Scientist: The target is an anti-sigma factor antagonist: MSLKIEKKNEGTKDTVFLTGRLDTATAPELDTFAEKELLNTQELVLDFTGLEYISSAGLRVILKMQKFMNVKGTMKLIHVSDIIQDVFDITGFADILSIE

The starting minibinder is: MNKYEKKYYKHKELDIEMFDDLEEKGRDISKILDAYYEAKKKGETTLTEILRDLLIYNYLYIVAKEEDGLLEIEDLSEFGLENFKEMKEIFNE

Predicted complex (target, then binder):
Amino acid sequence: MSLKIEKKNEGTKDTVFLTGRLDTATAPELDTFAEKELLNTQELVLDFTGLEYISSAGLRVILKMQKFMNVKGTMKLIHVSDIIQDVFDITGFADILSIE
Amino acid sequence: MNKYEKKYYKHKELDIEMFDDLEEKGRDISKILDAYYEAKKKGETTLTEILRDLLIYNYLYIVAKEEDGLLEIEDLSEFGLENFKEMKEIFNE
Repeated sequence: MSLKIEKKNEGTKDTVFLTGRLDTATAPELDTFAEKELLNTQELVLDFTGLEYISSAGLRVILKMQKFMNVKGTMKLIHVSDIIQDVFDITGFADILSIE
Repeated sequence: MNKYEKKYYKHKELDIEMFDDLEEKGRDISKILDAYYEAKKKGETTLTEILRDLLIYNYLYIVAKEEDGLLEIEDLSEFGLENFKEMKEIFNE
């Protein structure tokens, strides 16, 4: 299964919609997207509505994005599924991430 | 470089500081192990797969550090050694 990445821009706010799997094969796609498409973003919203799976590689990219956004603005995650919320809670990454 | 190291390096140069912090504290690996066995017992297939991937990644990370001379397995705490052995068993499943 692939990963679909879509962006909605509203000035300095970007909402990024993730659909599918954020795994070893697809994590580089999100990493590259963030480097190229989110340079001017001050408020980043990651919409997890369609995200079914996240691996260690995917978690690393999300955390890298959080570190990047800490320097210039904010990032928050919305519509995180129960399973992925459990992963964030179990790993302790929920303490680092802003999850609604 | 063996096949496990190649698998490790296929993960686009992971942030070593993030995983060193998790390994140093030790708490997240034990918590992940407990959650893995609980999810497996409950038949939560997706969560089990995700947690297994995390445990295998941490196992391979430790193996790579030992092979690079950055870590001696025998110098791990009793707790760290138990976690390492458990992760090794999960990797070989």

Colleague: All structures here are modelled, so every effect on binding is a prediction rather than a measurement.

Scientist: What happens with binder mutations Leu51 to Lys and Leu54 to Ala?

Colleague: They are predicted to weaken binding greatly. In the parent, Leu51 rests against target Ile90, and Leu54 against target Ser56 and Leu59. The mutant cannot be placed reliably, perhaps because one greasy contact becomes charged while the other shrinks.

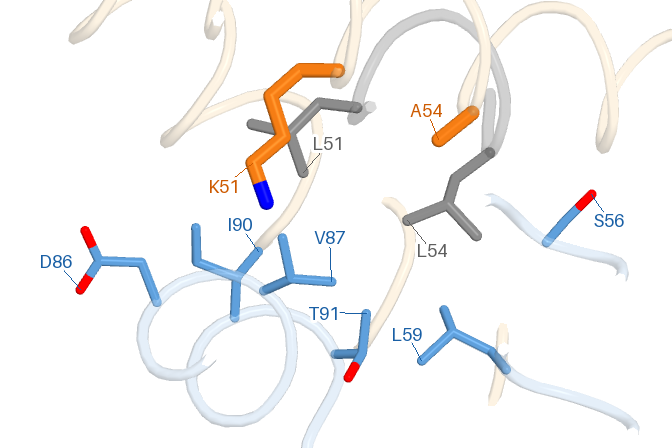
Leu51 to Lys and Leu54 to Ala overlaid on the parent's pose, with old side chains gray, new ones orange, and target residues, including Leu59 and Ile90, blue. Each close-up shows one of several predicted models, with close polar atoms joined by dashes; the text counts only contacts that most of the models share.

Scientist: And Ala35 to Leu with Ile50 to Asn?

Colleague: The modelled interaction gets much weaker, with no dependable bound arrangement. Polar Asn probably suits target Tyr53 and Val87 less than Ile does, and Leu may crowd target Ile90, which Ala35 touches.

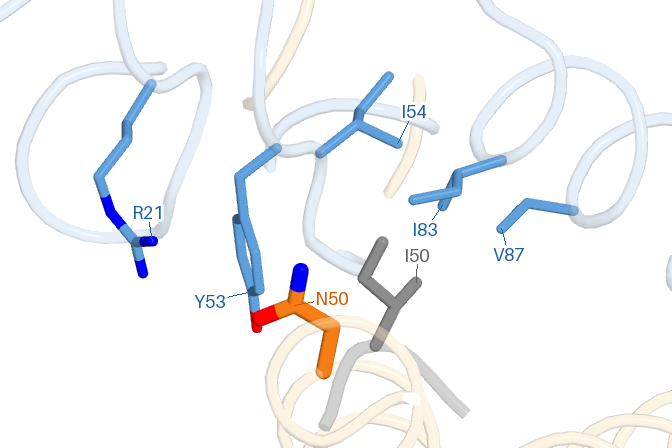
Ile50 to Asn superimposed on the parent's pose, near target Tyr53 and Val87.

Scientist: What about Glu44 to Leu and Leu54 to Tyr?

Colleague: Predicted binding falls sharply, and the docking becomes uncertain. The binder's loop residue Glu44 has no consistent target contact, so suspicion falls on Tyr, whose hydroxyl may fit poorly near target Leu59.

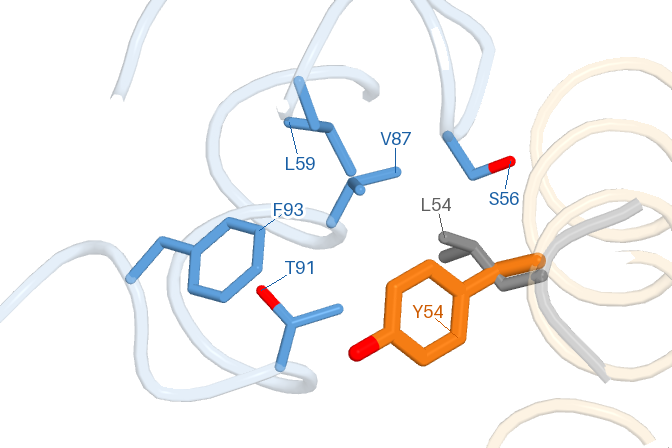
Leu54 to Tyr beside target Ser56, Leu59 and Thr91.

Scientist: Glu49 to Gln together with Ile50 to Met?

Colleague: Predicted binding is essentially unchanged, so the parent stays. Gln49 trades a salt bridge with target Arg21 for a backbone hydrogen bond with target Tyr53. Met50 retains target Tyr53 and Val87 and also reaches Ile54 and Ile83, which may compensate.

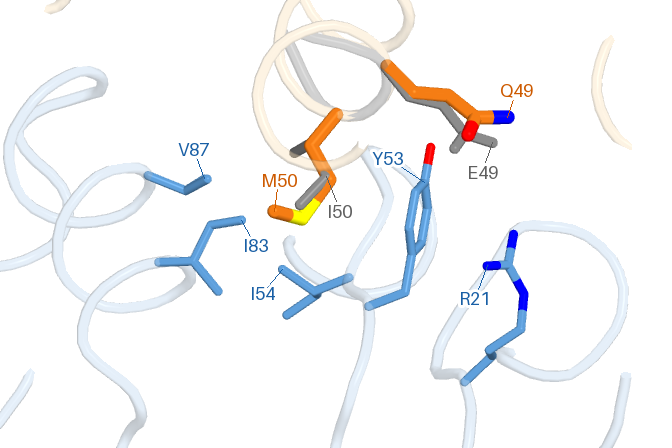
Glu49 to Gln and Ile50 to Met with target Arg21, Tyr53 and Val87.

Scientist: How do Asp15 to Glu and Glu49 to Met fare?

Colleague: The modelled interaction holds level, and neither is kept. On the binder's first helix, the longer Glu15 forms a salt bridge with target Arg60, which Asp only grazes. Met49 still touches target Tyr53 but loses the Arg21 bridge, so the effects may cancel.

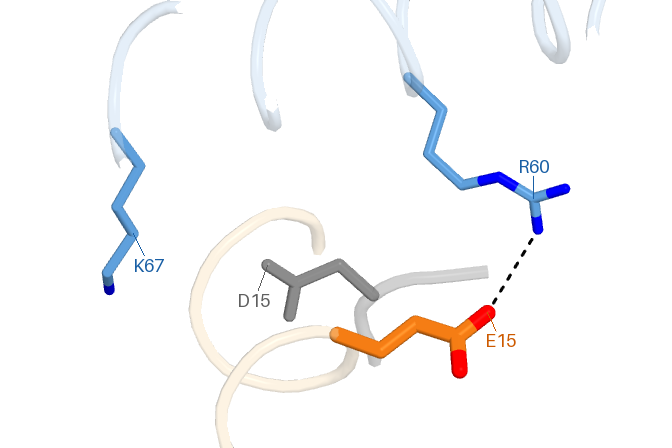
Asp15 to Glu with target Arg60 and Lys67.

Scientist: Lys31 to Val plus Leu54 to Ser?

Colleague: This is predicted to weaken binding severely, leaving no trustworthy complex. Lys31, on the binder's second helix, normally leans on target Ile90. Val may not reach it, and small, polar Ser probably cannot replace Leu against target Leu59.

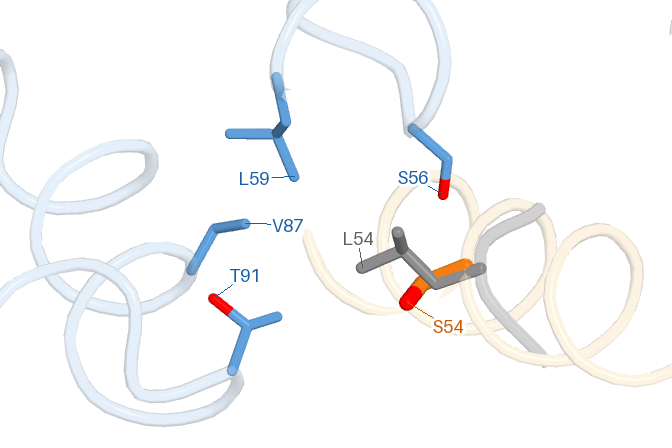
Leu54 to Ser near target Ser56 and Leu59.

Scientist: What of Glu49 to Ile and Ile50 to Trp?

Colleague: Modelled binding is far weaker, and the binder's placement is unresolved. Ile cannot form the salt bridge to target Arg21, and Trp may be too bulky for the space by target Tyr53 and Val87.

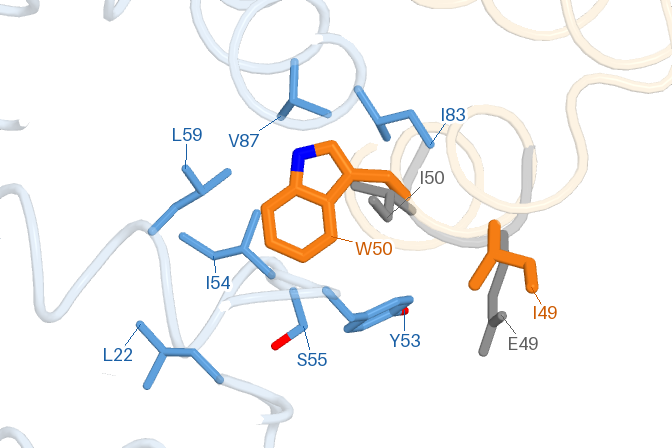
Glu49 to Ile and Ile50 to Trp overlaid on the parent's pose, near target Tyr53 and Val87.

Scientist: And Lys7 to Asp with Leu47 to Tyr?

Colleague: They are predicted to strengthen binding greatly, and this mutant becomes the parent. Lys7 has no stable partner, whereas Asp7 touches target Thr24 and pairs with positively charged Arg60. Position 47 shifts its packing from target Ile83 to Asp86 and Val87. Binder His11 and Glu17 also engage target Arg60 and Lys67, respectively, though some packing against target Ile90 goes.

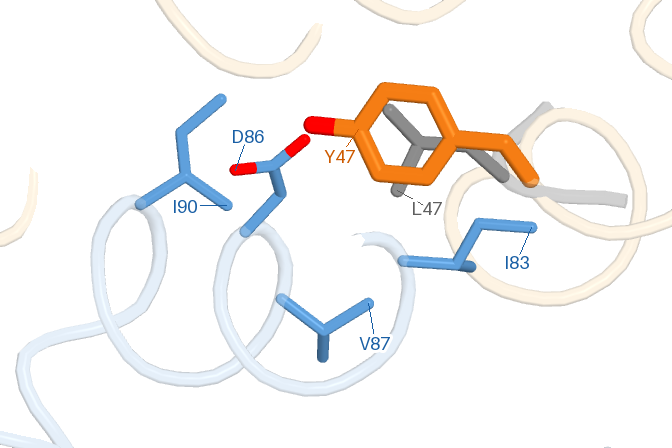
Leu47 to Tyr beside target Ile83, Asp86 and Val87.

Scientist: What do Glu17 to Arg and Met18 to Gln do?

Colleague: The modelled interaction gets weaker. Reversing the charge at 17 removes the bridge to target Lys67. Gln18 hydrogen-bonds to the backbone of target Thr91 but gives up Met's packing against target Leu59, Arg60 and Leu63. Binder Asp7, His11 and Asp15 also lose their polar links to that arginine.

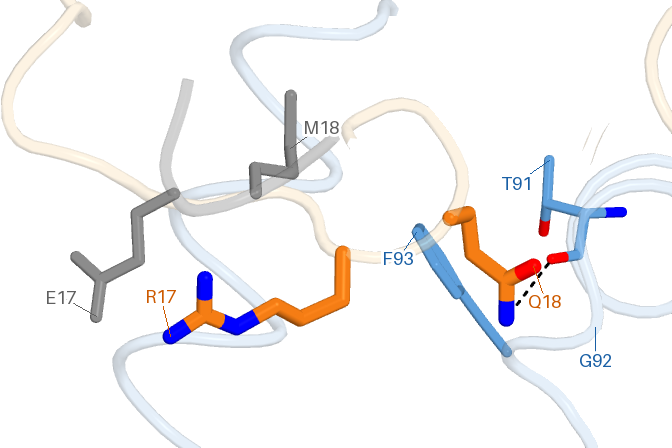
Glu17 to Arg and Met18 to Gln near target Thr91 and Phe93, with the parent overlaid on the mutant's pose.

Scientist: Glu17 to Pro and Tyr47 to Trp?

Colleague: The pair is predicted to weaken binding. Trp47 spreads over target Ile83, Asp86, Val87 and Ile90, but the bridge to target Lys67 disappears. Proline may also distort the binder's first helix, where His11 and Asp15 lose their bonds to target Arg60.

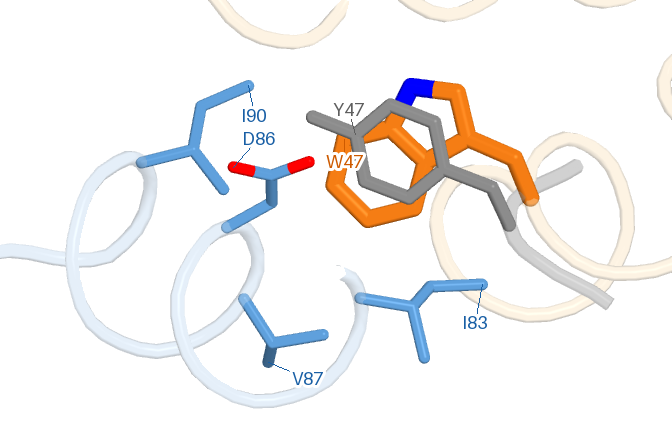
Tyr47 to Trp with target Ile83, Asp86, Val87 and Ile90.

Scientist: How about Leu14 to Glu with Leu54 to Phe?

Colleague: The modelled interaction gets much stronger, and both pass into the parent. The contacts explain little: positions 14 and 54 still touch target Arg60 and Thr91, respectively, while binder Thr46 regains target Ile83. Glu plausibly suits the positive surroundings, and Phe may fill its space better.

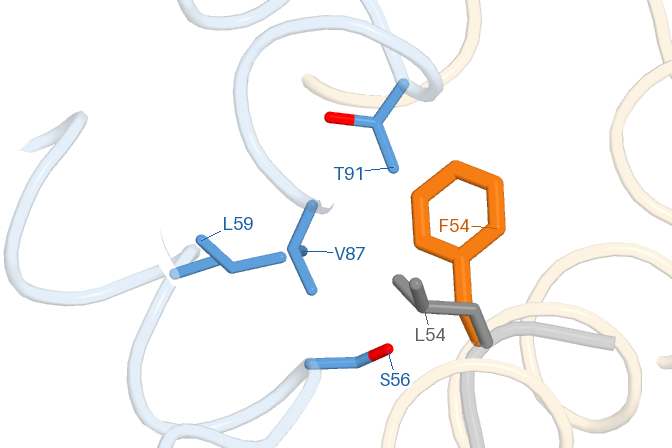
Leu54 to Phe beside target Leu59 and Thr91.

Scientist: Glu17 to Trp plus Thr46 to Tyr?

Colleague: Binding is predicted to weaken substantially. Tyr46 keeps target Ile83, adds target Tyr53 and hydrogen-bonds to the neighbouring Ile54 backbone. However, binder positions 17 and 21 both lose salt bridges to target Lys67, which may outweigh those gains.

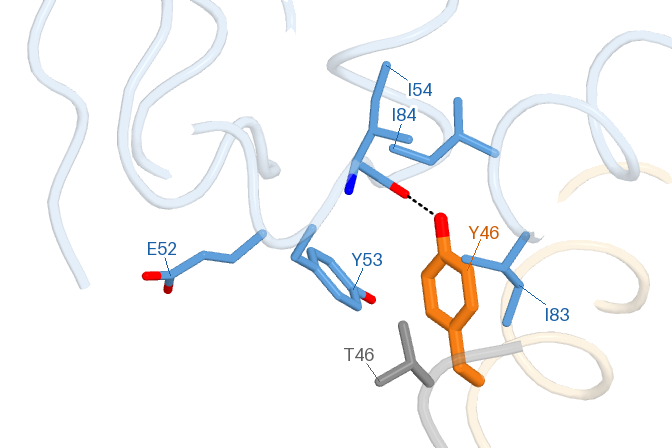
Thr46 to Tyr with target Tyr53, Ile54 and Ile83.

Scientist: And Asp7 to Pro with Glu49 to Trp?

Colleague: Expected binding drops steeply, with no reliable docking. The mutations remove the acids that pair with target Arg60 and Arg21, and proline may disturb the binder's first helix.

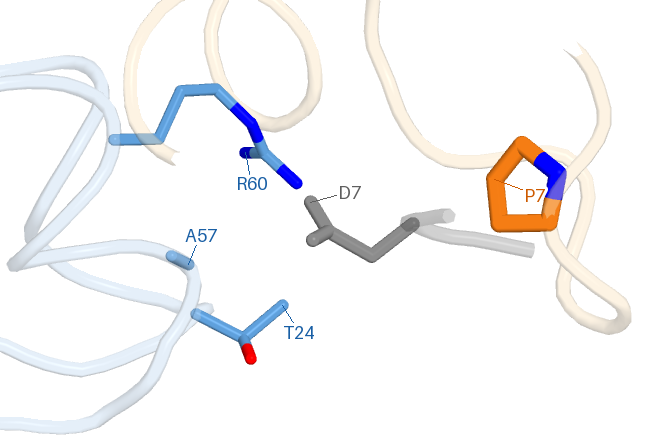
Asp7 to Pro superimposed on the parent's pose, near target Thr24 and Arg60.

Scientist: What follows from Glu49 to Tyr and Phe54 to Leu?

Colleague: The modelled interaction gets far weaker. Tyr49 retains target Tyr53 but loses the Arg21 bridge, and binder Thr46 leaves target Ile83. Leu54 still touches target Thr91. The result fits a preference for Phe at 54 without isolating it.

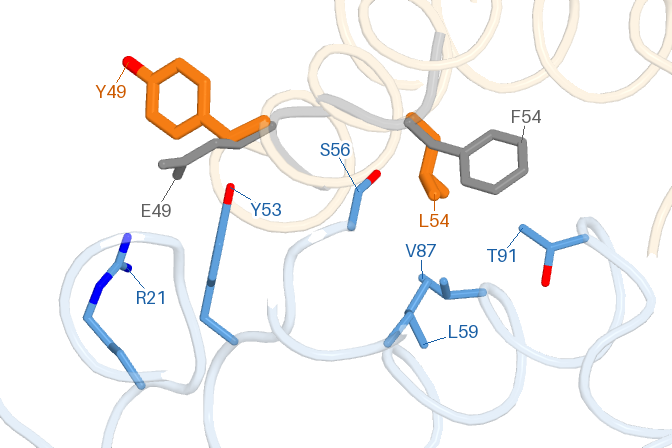
Glu49 to Tyr and Phe54 to Leu with target Arg21, Tyr53 and Thr91.

Scientist: Tyr8 to Phe and Arg27 to Met?

Colleague: These are predicted to strengthen binding, giving a new parent. Position 8 has no lasting target contact either way, and loop residue Met27 only brushes target Thr91, where Arg packs. Binder Glu14 gains a salt bridge to target Lys64, so the benefit may be indirect.

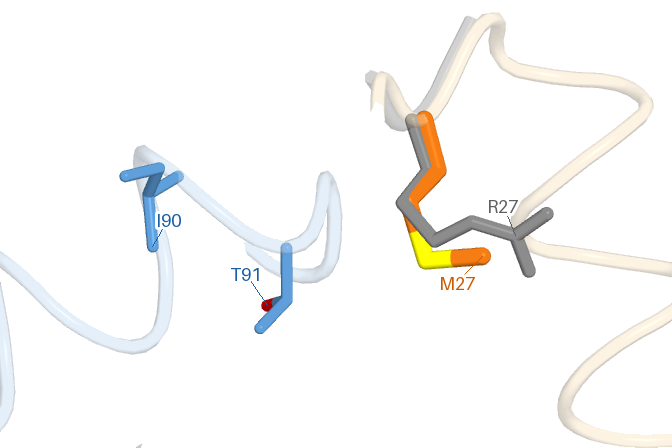
Arg27 to Met near target Ile90 and Thr91.

Scientist: What about Ile32 to Val with Tyr47 to Leu?

Colleague: Predicted binding stays about the same, and the parent is retained. Val32 still meets target Ile90, while Leu47 only skims target Ile83, Asp86 and Val87. Added packing from binder Met27, Ala35 and Ile50 may compensate, or Asp7 may matter more than Tyr47 in their shared gain.

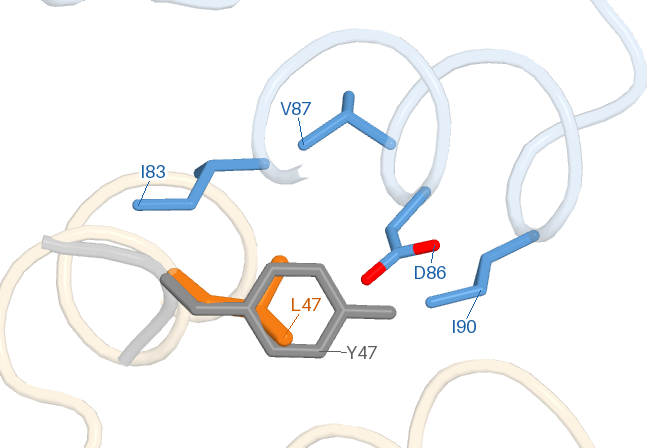
Tyr47 to Leu beside target Ile83, Asp86 and Val87.

Scientist: And Ile32 to Trp with Ile50 to Met?

Colleague: The modelled interaction weakens greatly, and no convincing complex emerges. Met50 is tolerated alongside Gln49 in an earlier mutant, so the likelier cause is Trp crowding the spot where Ile32 meets target Ile90.

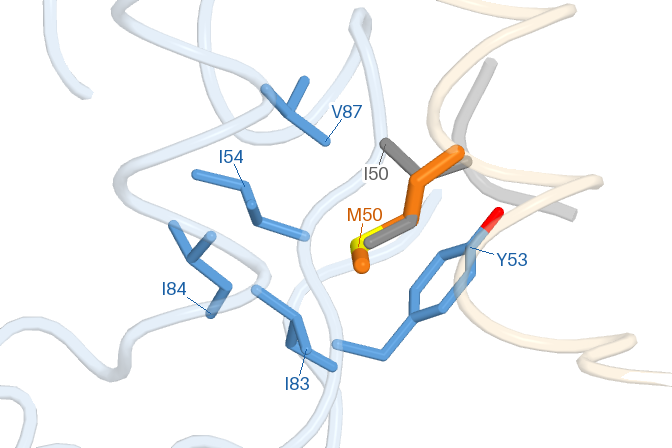
Ile50 to Met with target Tyr53, Ile83 and Val87.

Scientist: Which design ranks highest overall?

Colleague: The one carrying Lys7 to Asp, Tyr8 to Phe, Leu14 to Glu, Arg27 to Met, Leu47 to Tyr and Leu54 to Phe. Its interface is modelled confidently, and its predicted binding is far stronger than the starting design's.

Its sequence is: MNKYEKDFYKHKEEDIEMFDDLEEKGMDISKILDAYYEAKKKGETTYTEILRDFLIYNYLYIVAKEEDGLLEIEDLSEFGLENFKEMKEIFNE

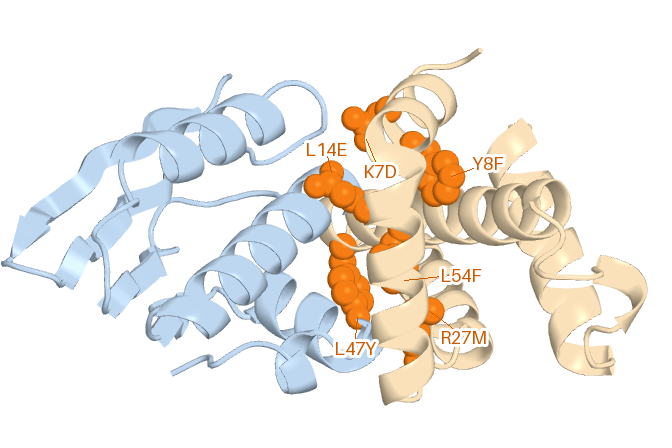
The whole complex, with the target pale blue, the binder pale orange, and side chains that differ from the start as orange spheres.

Scientist: So what does this target want from a binder?

Colleague: The predictions favor an acidic first helix facing the target's basic residues: binder Asp7 and Asp15 pair with target Arg60, Glu14 with target Lys64, and Glu17 and Asp21 with target Lys67. Among these acids, His11 hydrogen-bonds to target Arg60, and hydrophobic Met18 covers target Leu59, Leu63 and Phe93.

On the other helices, they favor well-sized nonpolar side chains: Ile or Val at 32 against target Ile90, Ile or perhaps Met at 50 against target Tyr53 and Val87, and Phe at 54 against target Leu59 and Thr91. Binder Asp53 hydrogen-bonds to target Ser56, and Glu49 pairs with target Arg21, although Gln or Met at 49 and Leu at 47 are tolerated in the combinations tried.

Because the mutations come in pairs, individual blame is inferred. Still, the predictions argue against proline in the binder's first helix, losing the acid at 17, large aromatics at 32, 49 or 50, polar replacements at 18, 50 or 51, and small or hydroxyl-bearing side chains at 54.